User: The target is a four helix bundle protein from Flavobacterium.

Target sequence: MDKEQWQNLYNLFDRTHSDFLLAYPQYRNGKNQKIRDTATREMDNAIRTADFNIRRNKEVYELITGGENVSDYGRTIIYEEFTRYNYFGDDMAKLLVLIKDKISQFK

Starting nanobody, numbered sequentially along the chain: EVQLVESGGGLVQPGRSLTLSCAASGFDFESSVMGWYRQAPGKQRELVAAITSGRAYYADSVKGRFTISRDNAKNSIYLQMNSLRPEDTALYYCAAVLSTSLREYWGQGTQVTVSS

The two are predicted to dock like this:
């Protein structure tokens, strides 16, 4: 991928991470069940969006796994951990750092 | 150590404005979601506004009157409160949710009283 493609993915994952983080306070501390349920749906949507875009972009997948073969992907960190809120927050923060580092390697 | 220090609370008349500030230290401020909560006596604590990388959330009761902002150079967030009403009277807390671990940290609160 070129620099523009990496930047577009960064923006996608940054937006997805921000959507999750903005919903999290309402998931934790929302004053009624409707507010908490809406936050849960937004957080689940963010996880699904991230998972979909990792799976469709082999270079992102390889970046996260350290270049391991996708067909041998038994990595629980990306697929299983992304379905858990605590791990998703941490994993997305790490992913954004890795993509930013890729972008910095271009002129 | 994580520190959140609120300031700017006070007594104001209805229809007036007030700005709250929160200075943060001890964590990665730029990657965290920051927010303002309030709690009136006898009521549940409620989220008023939250902000990430320049995107913000507002509770319906304050939308259009309150503005949250972020200054990464000063590790600070602000809450501009316009057109204040008696029902805005509460103890206002600054809070942070770290992007890693999702741990929550709270300030001690600053009192806002809107009264004639």
């Amino acid at each position: 991928m070129d620099k523009e493609q990496w930047q577009n993915l960064y923006n996608l994952f940054d937006r997805t991470h921000s959507d999750f983080l903005l919903a999290y306070p309402q998931y934790r501390n929302g004053k009624n069940q409707k507010i908490r349920d809406t936050a849960t749906r937004e957080m689940d949507n963010a996880i699904r969006t991230a998972d979909f875009n990792i799976r469709r972009n082999k270079e992102v997948y390889e970046l996260i796994t350290g270049g391991e073969n996708v067909s041998d992907y038994g990595r629980t960190i990306i697929y299983e951990e992304f379905t858990r809120y605590n791990y998703f927050g941490d994993d997305m923060a790490k992913l954004l750092v890795l993509i930013k580092d890729k972008i910095s390697q271009f002129k | 150590e994580v520190q959140l220090v609120e300031s700017g609370g006070g007594l104001v008349q209805p229809g007036r404005s007030l700005t709250l500030s929160c200075a943060a230290s001890g964590f990665d401020f730029e990657s965290s979601v920051m927010g303002w909560y309030r709690q009136a006596p006898g009521k549940q604590r409620e989220l008023v506004a939250a902000i990430t990388s320049g995107r913000a959330y507002y509770a319906d009761s304050v939308k259009g009157r309150f503005t949250i902002s972020r200054d990464n150079a000063k590790n600070s967030i602000y809450l501009q409160m316009n057109s204040l009403r008696p029902e805005d009277t509460a103890l206002y807390y600054c809070a942070a949710v770290l992007s890693t671990s999702l741990r929550e940290y709270w300030g001690q609160g600053t009192q806002v009283t809107v009264s004639s």

Reply: All structures and binding effects here are computed predictions, not measurements.

User: The binder's Ala50 grazes target Leu22, while its Glu104 forms a salt bridge with target Arg28 and a hydrogen bond to Asn29. How's binding affected by A50I+E104Q?

Reply: Negatively, by prediction. The mutant has no reliable pose. Losing the charge opposite Arg28 could matter, but so could the bulkier isoleucine.

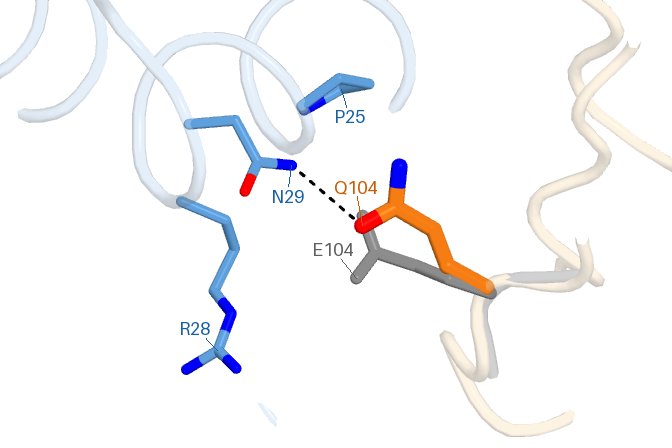
E104Q near target Pro25, Arg28 and Asn29, with the old side chain gray, the new one orange and target residues blue. Here and below, any dashes link polar atoms that lie close in one sampled model; some don't hold up in repeat predictions, and the text doesn't count them.

User: Binder Ser53 brushes target Asp14 and Ser18, and binder Ser101 brushes Asn86 and Asp90. What's S53G+S101V likely to do to binding?

Reply: Likely diminish it. The mutant cannot be placed confidently, so contacts offer no explanation.

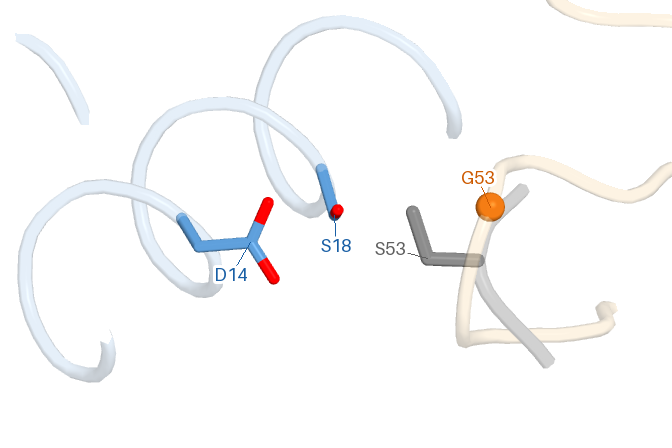
S53G near target Asp14 and Ser18.

User: Val33 in CDR1 rests against target Leu21, and Thr100 in CDR3 just reaches target Asp90 and Ala93. Would ordering V33A+T100I give me a better binder than I have now?

Reply: No, a worse binder is predicted, with no dependable pose. Alanine may cover Leu21 less well, though either substitution could be responsible.

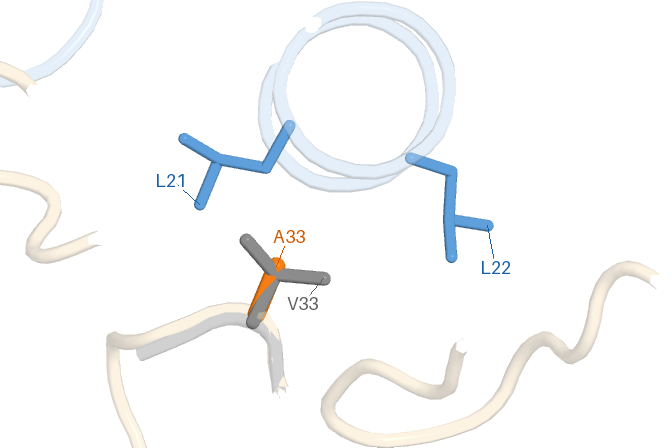
V33A near target Leu21 and Leu22.

User: Gly54 in CDR2 makes no consistent target contact. How's binding affected by G54R?

Reply: Positively, in the prediction, and this mutant becomes the parent. Arg54 lies against target Asp14, Arg15 and Ser18, forming a salt bridge with Asp14. Binder Arg55 also loses its contact with the like-charged Arg15. Added contact and reduced repulsion probably both help.

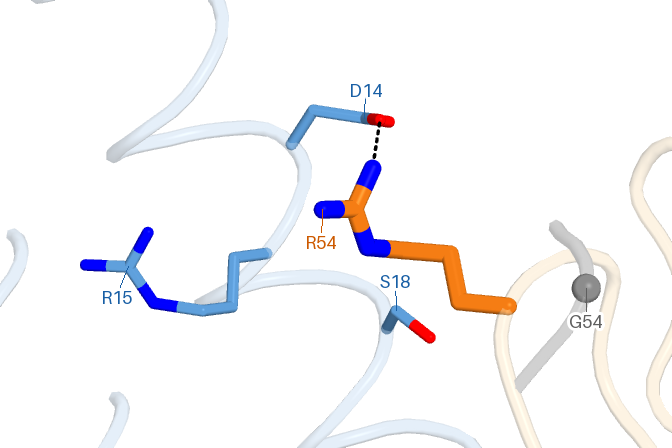
G54R near target Asp14, Arg15 and Ser18.

User: Beside that new Arg54, binder Arg55 pairs with target Asp19 and leans on Leu22. What's R54Y+R55G likely to do to binding?

Reply: Likely enhance it, so both substitutions carry forward. Tyr54 covers the same three target residues and hydrogen-bonds to Asp14, while Gly55 only grazes Leu22. Binder Leu47 gains contact with target Pro25, although binder Glu46 loses its salt bridge to target Lys31. An aromatic ring and less positive charge may suit the surroundings of Arg15, but the two effects aren't separated.

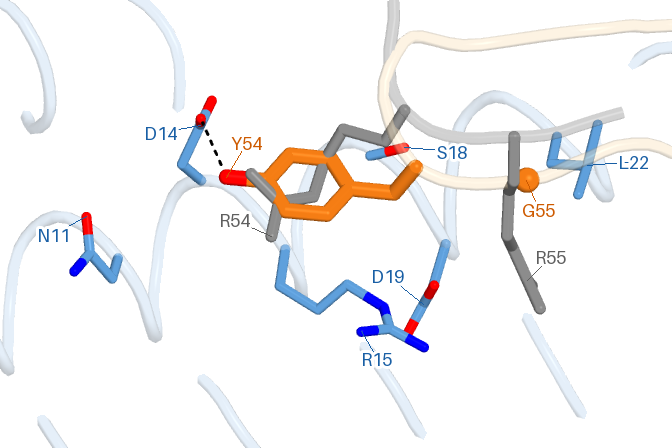
R54Y+R55G near target Asn11, Asp14, Arg15, Ser18, Asp19 and Leu22.

User: Binder Ala56 has only slight contact with target Leu22. Would ordering A56L give me a better binder?

Reply: No, a much worse one is expected. Leucine adds no real contact, and binder Val33, Leu47 and Leu102 lose their packing against target Leu22, Pro25 and Tyr85, respectively. The extra bulk seems to shift how the nanobody sits.

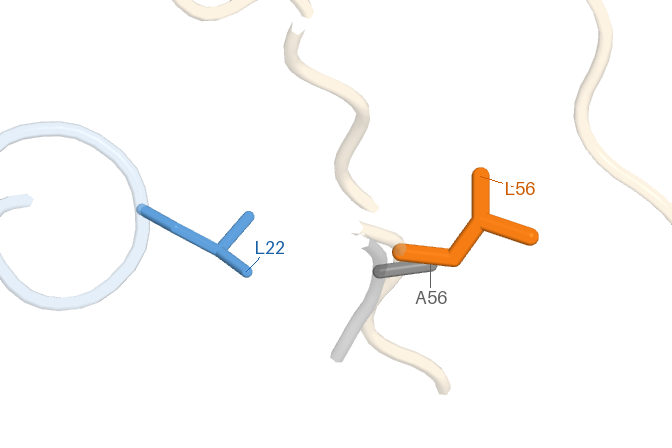
A56L near target Leu22.

User: Binder Tyr57 lies against target Gln26, and binder Glu104 still holds Arg28 and Asn29. How's binding affected by Y57F+E104Q?

Reply: Very negatively, by prediction, and no reliable pose emerges. Both mutants containing E104Q fare poorly, which casts suspicion on the lost salt bridge without proving the case.

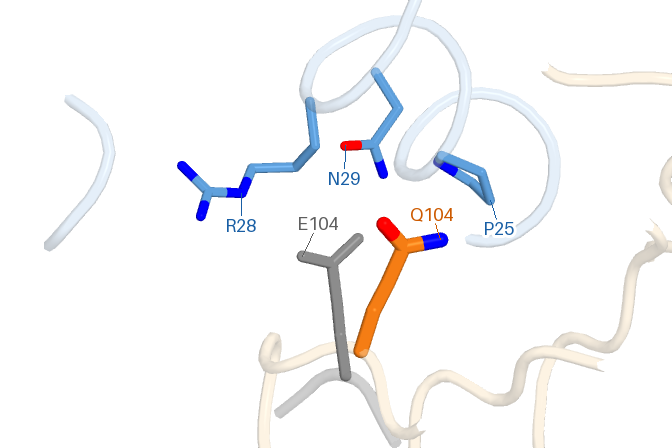
E104Q laid onto the parent's pose, near target Pro25, Arg28 and Asn29.

User: With binder Tyr57 on target Gln26 and binder Ser101 skimming target Asn86, what's Y57F+S101G likely to do to binding?

Reply: Likely enhance it, making this the parent. Phe57 stays on Gln26, and the Gly101 backbone hydrogen-bonds to target Asp90. Binder Ser99 gains hydrogen bonds to target His17 and the Gly89 backbone, while binder Glu104 loses its bond to Asn29. Glycine's backbone freedom may let CDR3 settle more snugly.

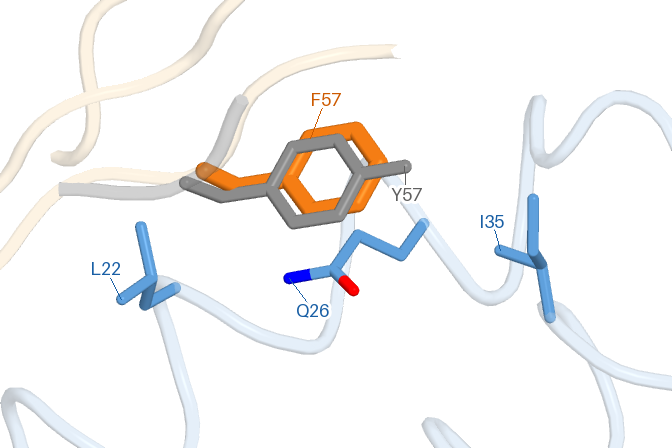
Y57F near target Leu22, Gln26 and Ile35.

User: Binder Val33 now nestles against target Leu21, Leu22 and Pro25, and binder Ala56 grazes Leu22. Would ordering V33D+A56L give me a better binder?

Reply: No, a far worse binder is predicted, without a trustworthy pose. Burying a carboxylate in that hydrophobic patch is probably costly, but A56L is already damaging alone, so the aspartate's share is unclear.

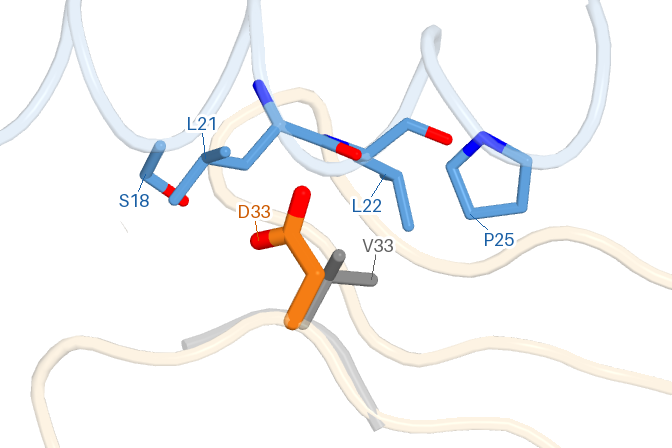
V33D laid onto the parent's pose, near target Ser18, Leu21, Leu22 and Pro25.

User: Binder Tyr54 covers target Asp14, Arg15 and Ser18, and binder Phe57 covers Gln26. How's binding affected by Y54A+F57L?

Reply: Negatively, as modelled. Ala54 still touches Asp14 and makes a backbone hydrogen bond to Arg15, but Leu57 leaves Gln26 and hardly reaches target Leu22. Removing two rings probably sacrifices too much contact surface.

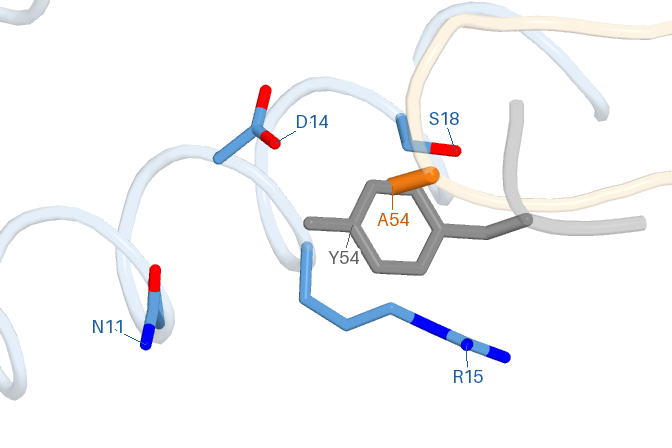
Y54A near target Asn11, Asp14, Arg15 and Ser18.

User: Binder Gly101 bonds to target Asp90 through its backbone. What's the reversal G101S likely to do to binding?

Reply: Likely diminish it. Serine keeps that bond, but binder Ser99 loses its bonds to target His17 and Gly89. This single substitution shows that glycine contributes in the predictions, apparently by helping to position Ser99.

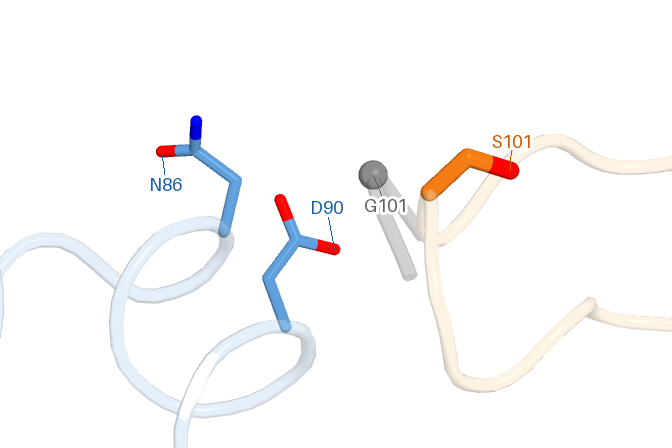
G101S near target Asn86 and Asp90.

User: Binder Tyr54 hydrogen-bonds to target Asp14, while binder Gly55 scarcely meets Leu22. Would ordering Y54T+G55Q give me a better binder?

Reply: No, the prediction is a much worse binder. Thr54 hydrogen-bonds to target Ser18, and Gln55 to target Arg15, Ser18 and Asp19. However, the ring's packing disappears, and binder Leu47 and Thr52 come off target Pro25 and Leu21. Surface hydrogen bonds compete with water and may not repay that loss.

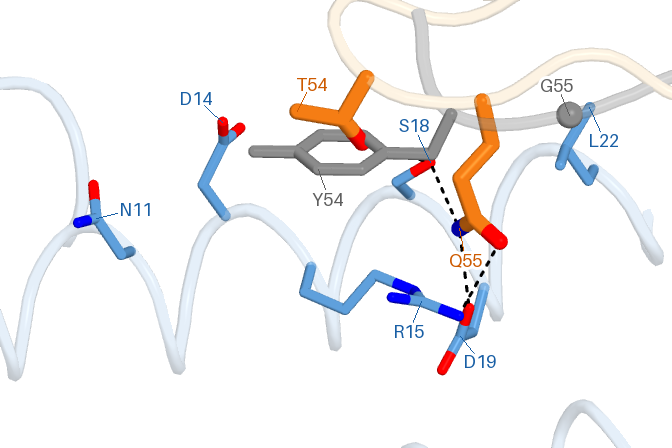
Y54T+G55Q near target Asn11, Asp14, Arg15, Ser18, Asp19 and Leu22.

User: Binder Phe57 rests on target Gln26, and Leu102 in CDR3 sits among target Phe20, Tyr24, Tyr85 and Asn86. How's binding affected by F57Y+L102Y?

Reply: Very negatively, by prediction. Tyr57 hydrogen-bonds to Gln26, and Tyr102 to the target backbone at Tyr85 and Gly89. Yet binder Ser99 loses both hydrogen bonds and binder Glu104 its salt bridge. The larger ring at 102 plausibly displaces CDR3, though it isn't tested alone.

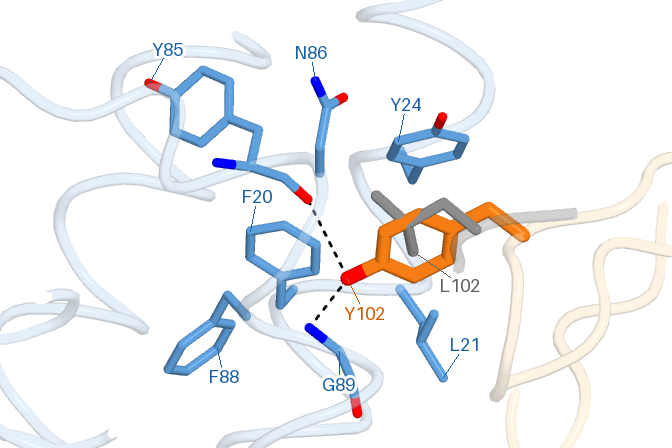
L102Y near target Phe20, Leu21, Tyr24, Tyr85, Asn86, Phe88 and Gly89.

User: Binder Tyr54 spans target Asp14, Arg15 and Ser18, and binder Val97 meets target Tyr24. What's Y54N+V97Y likely to do to binding?

Reply: Likely diminish it sharply. Asn54 retains only Ser18. Tyr97 adds contact with target Pro25 and a hydrogen bond to Asn29, but binder Ser99 and Gly101 lose their bonds. Both thinner CDR2 contact and a rearranged CDR3 could contribute.

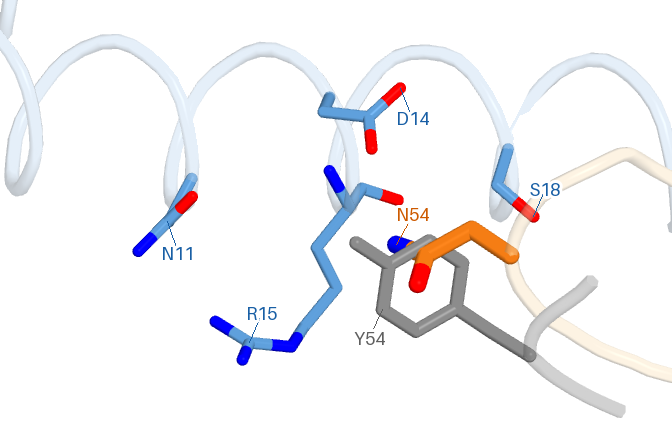
Y54N near target Asn11, Asp14, Arg15 and Ser18.

User: Binder Ser99 bonds to target His17 and Gly89 and touches Leu21, while binder Tyr54 bonds to Asp14. Would ordering Y54R+S99P give me a better binder?

Reply: No, a worse one is expected. Arg54 forms a salt bridge with Asp14 but sits near the positive target Arg15. Pro99 contacts target Gly89 and Ala93 and makes a backbone bond with Asp90, while the serine's bonds and that of binder Gly101 vanish. Repulsion and lost hydrogen bonds are both plausible costs.

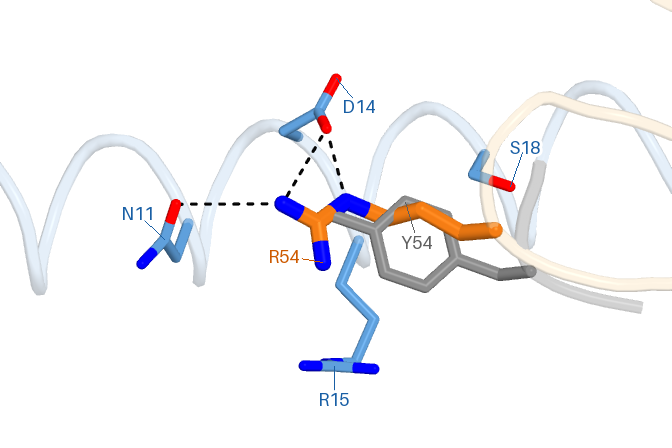
Y54R near target Asn11, Asp14, Arg15 and Ser18.

User: Binder Leu102 occupies the patch around target Phe20, Tyr24 and Tyr85, and binder Glu104 pairs with Arg28. How's binding affected by L102E+E104P?

Reply: Very negatively, as computed, with no convincing pose. The likely trouble is a charge placed against aromatic rings, together with a proline that removes the salt bridge and constrains the backbone.

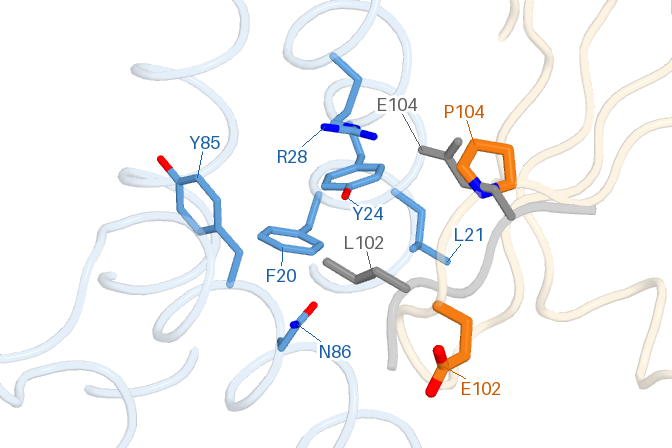
L102E+E104P laid onto the parent's pose, near target Phe20, Leu21, Tyr24, Arg28, Tyr85 and Asn86.

User: With binder Val97 against target Tyr24 and binder Glu104 opposite Arg28, what's V97I+E104M likely to do to binding?

Reply: Likely diminish it greatly. Like every mutant replacing Glu104, this one lacks a reliable pose. That points toward the missing negative charge, although crowding by isoleucine remains possible.

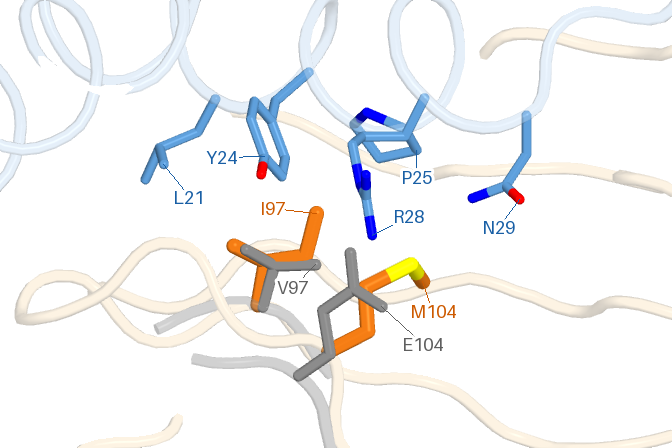
V97I+E104M laid onto the parent's pose, near target Leu21, Tyr24, Pro25, Arg28 and Asn29.

User: Binder Tyr54 hydrogen-bonds to target Asp14, and binder Ser99 to His17 and Gly89. Would ordering Y54R+S99A give me a better binder?

Reply: No, a worse binder is predicted. Arg54 again pairs with Asp14 close to target Arg15, and Ala99, lacking a hydroxyl, only brushes the target. Either could explain the drop. Arginine improves on glycine at 54 in the earlier prediction, but that need not make it a match for tyrosine.

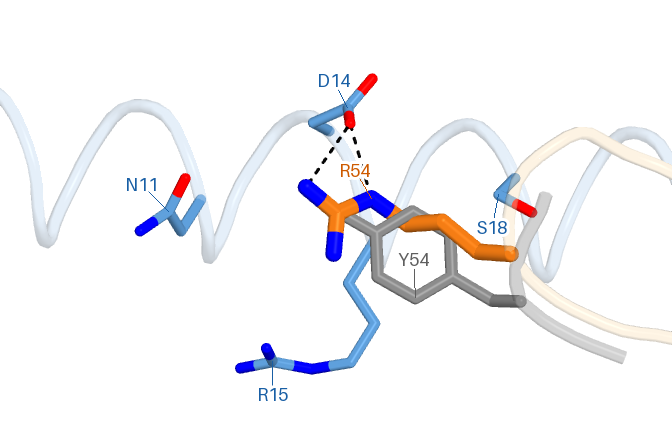
Y54R near target Asn11, Asp14, Arg15 and Ser18.

User: Which design comes out best, and what does this target want from a binder?

Reply: The best carries G54Y+R55G+Y57F+S101G and is predicted to bind far better than the start, with moderate confidence in its interface.

Its sequence: EVQLVESGGGLVQPGRSLTLSCAASGFDFESSVMGWYRQAPGKQRELVAAITSYGAFYADSVKGRFTISRDNAKNSIYLQMNSLRPEDTALYYCAAVLSTGLREYWGQGTQVTVSS

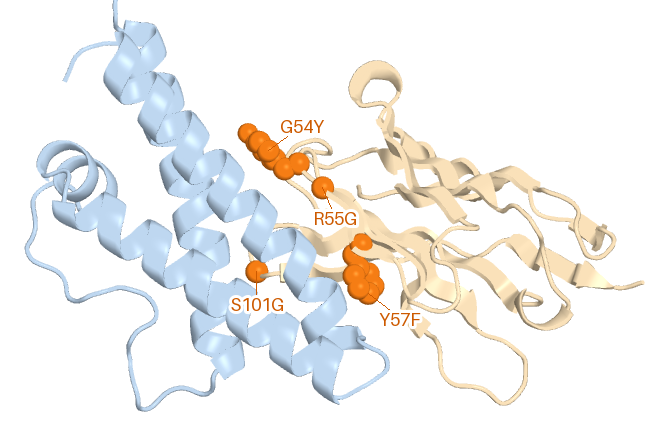
The final complex, with the target pale blue, the binder pale orange and side chains that differ from the start as orange spheres.

The predictions favor a hydrophobic center of modestly sized side chains: binder Val33 and Leu47 over target Leu21, Leu22 and Pro25, binder Val97 on Tyr24, and binder Leu102 among Phe20, Tyr24 and Tyr85. Binder Thr52 and Tyr37 add hydrogen bonds to target Ser18 and Asn29.

In CDR2, they favor tyrosine at 54 across target Asp14, Arg15 and Ser18, small residues at 55 and 56, and a ring at 57 against target Gln26. In CDR3, they favor serine at 99 for target His17 and Gly89, glycine at 101, and glutamate at 104 facing target Arg28.

They argue against leucine at 56 and, less directly because the substitutions come in pairs, against charges at 33 or 102, larger residues at 97 or 102, smaller ones at 54, and a neutral residue at 104. Extra hydrogen bonds are a poor guide to predicted binding here when they come at the expense of existing packing or the fit of CDR3.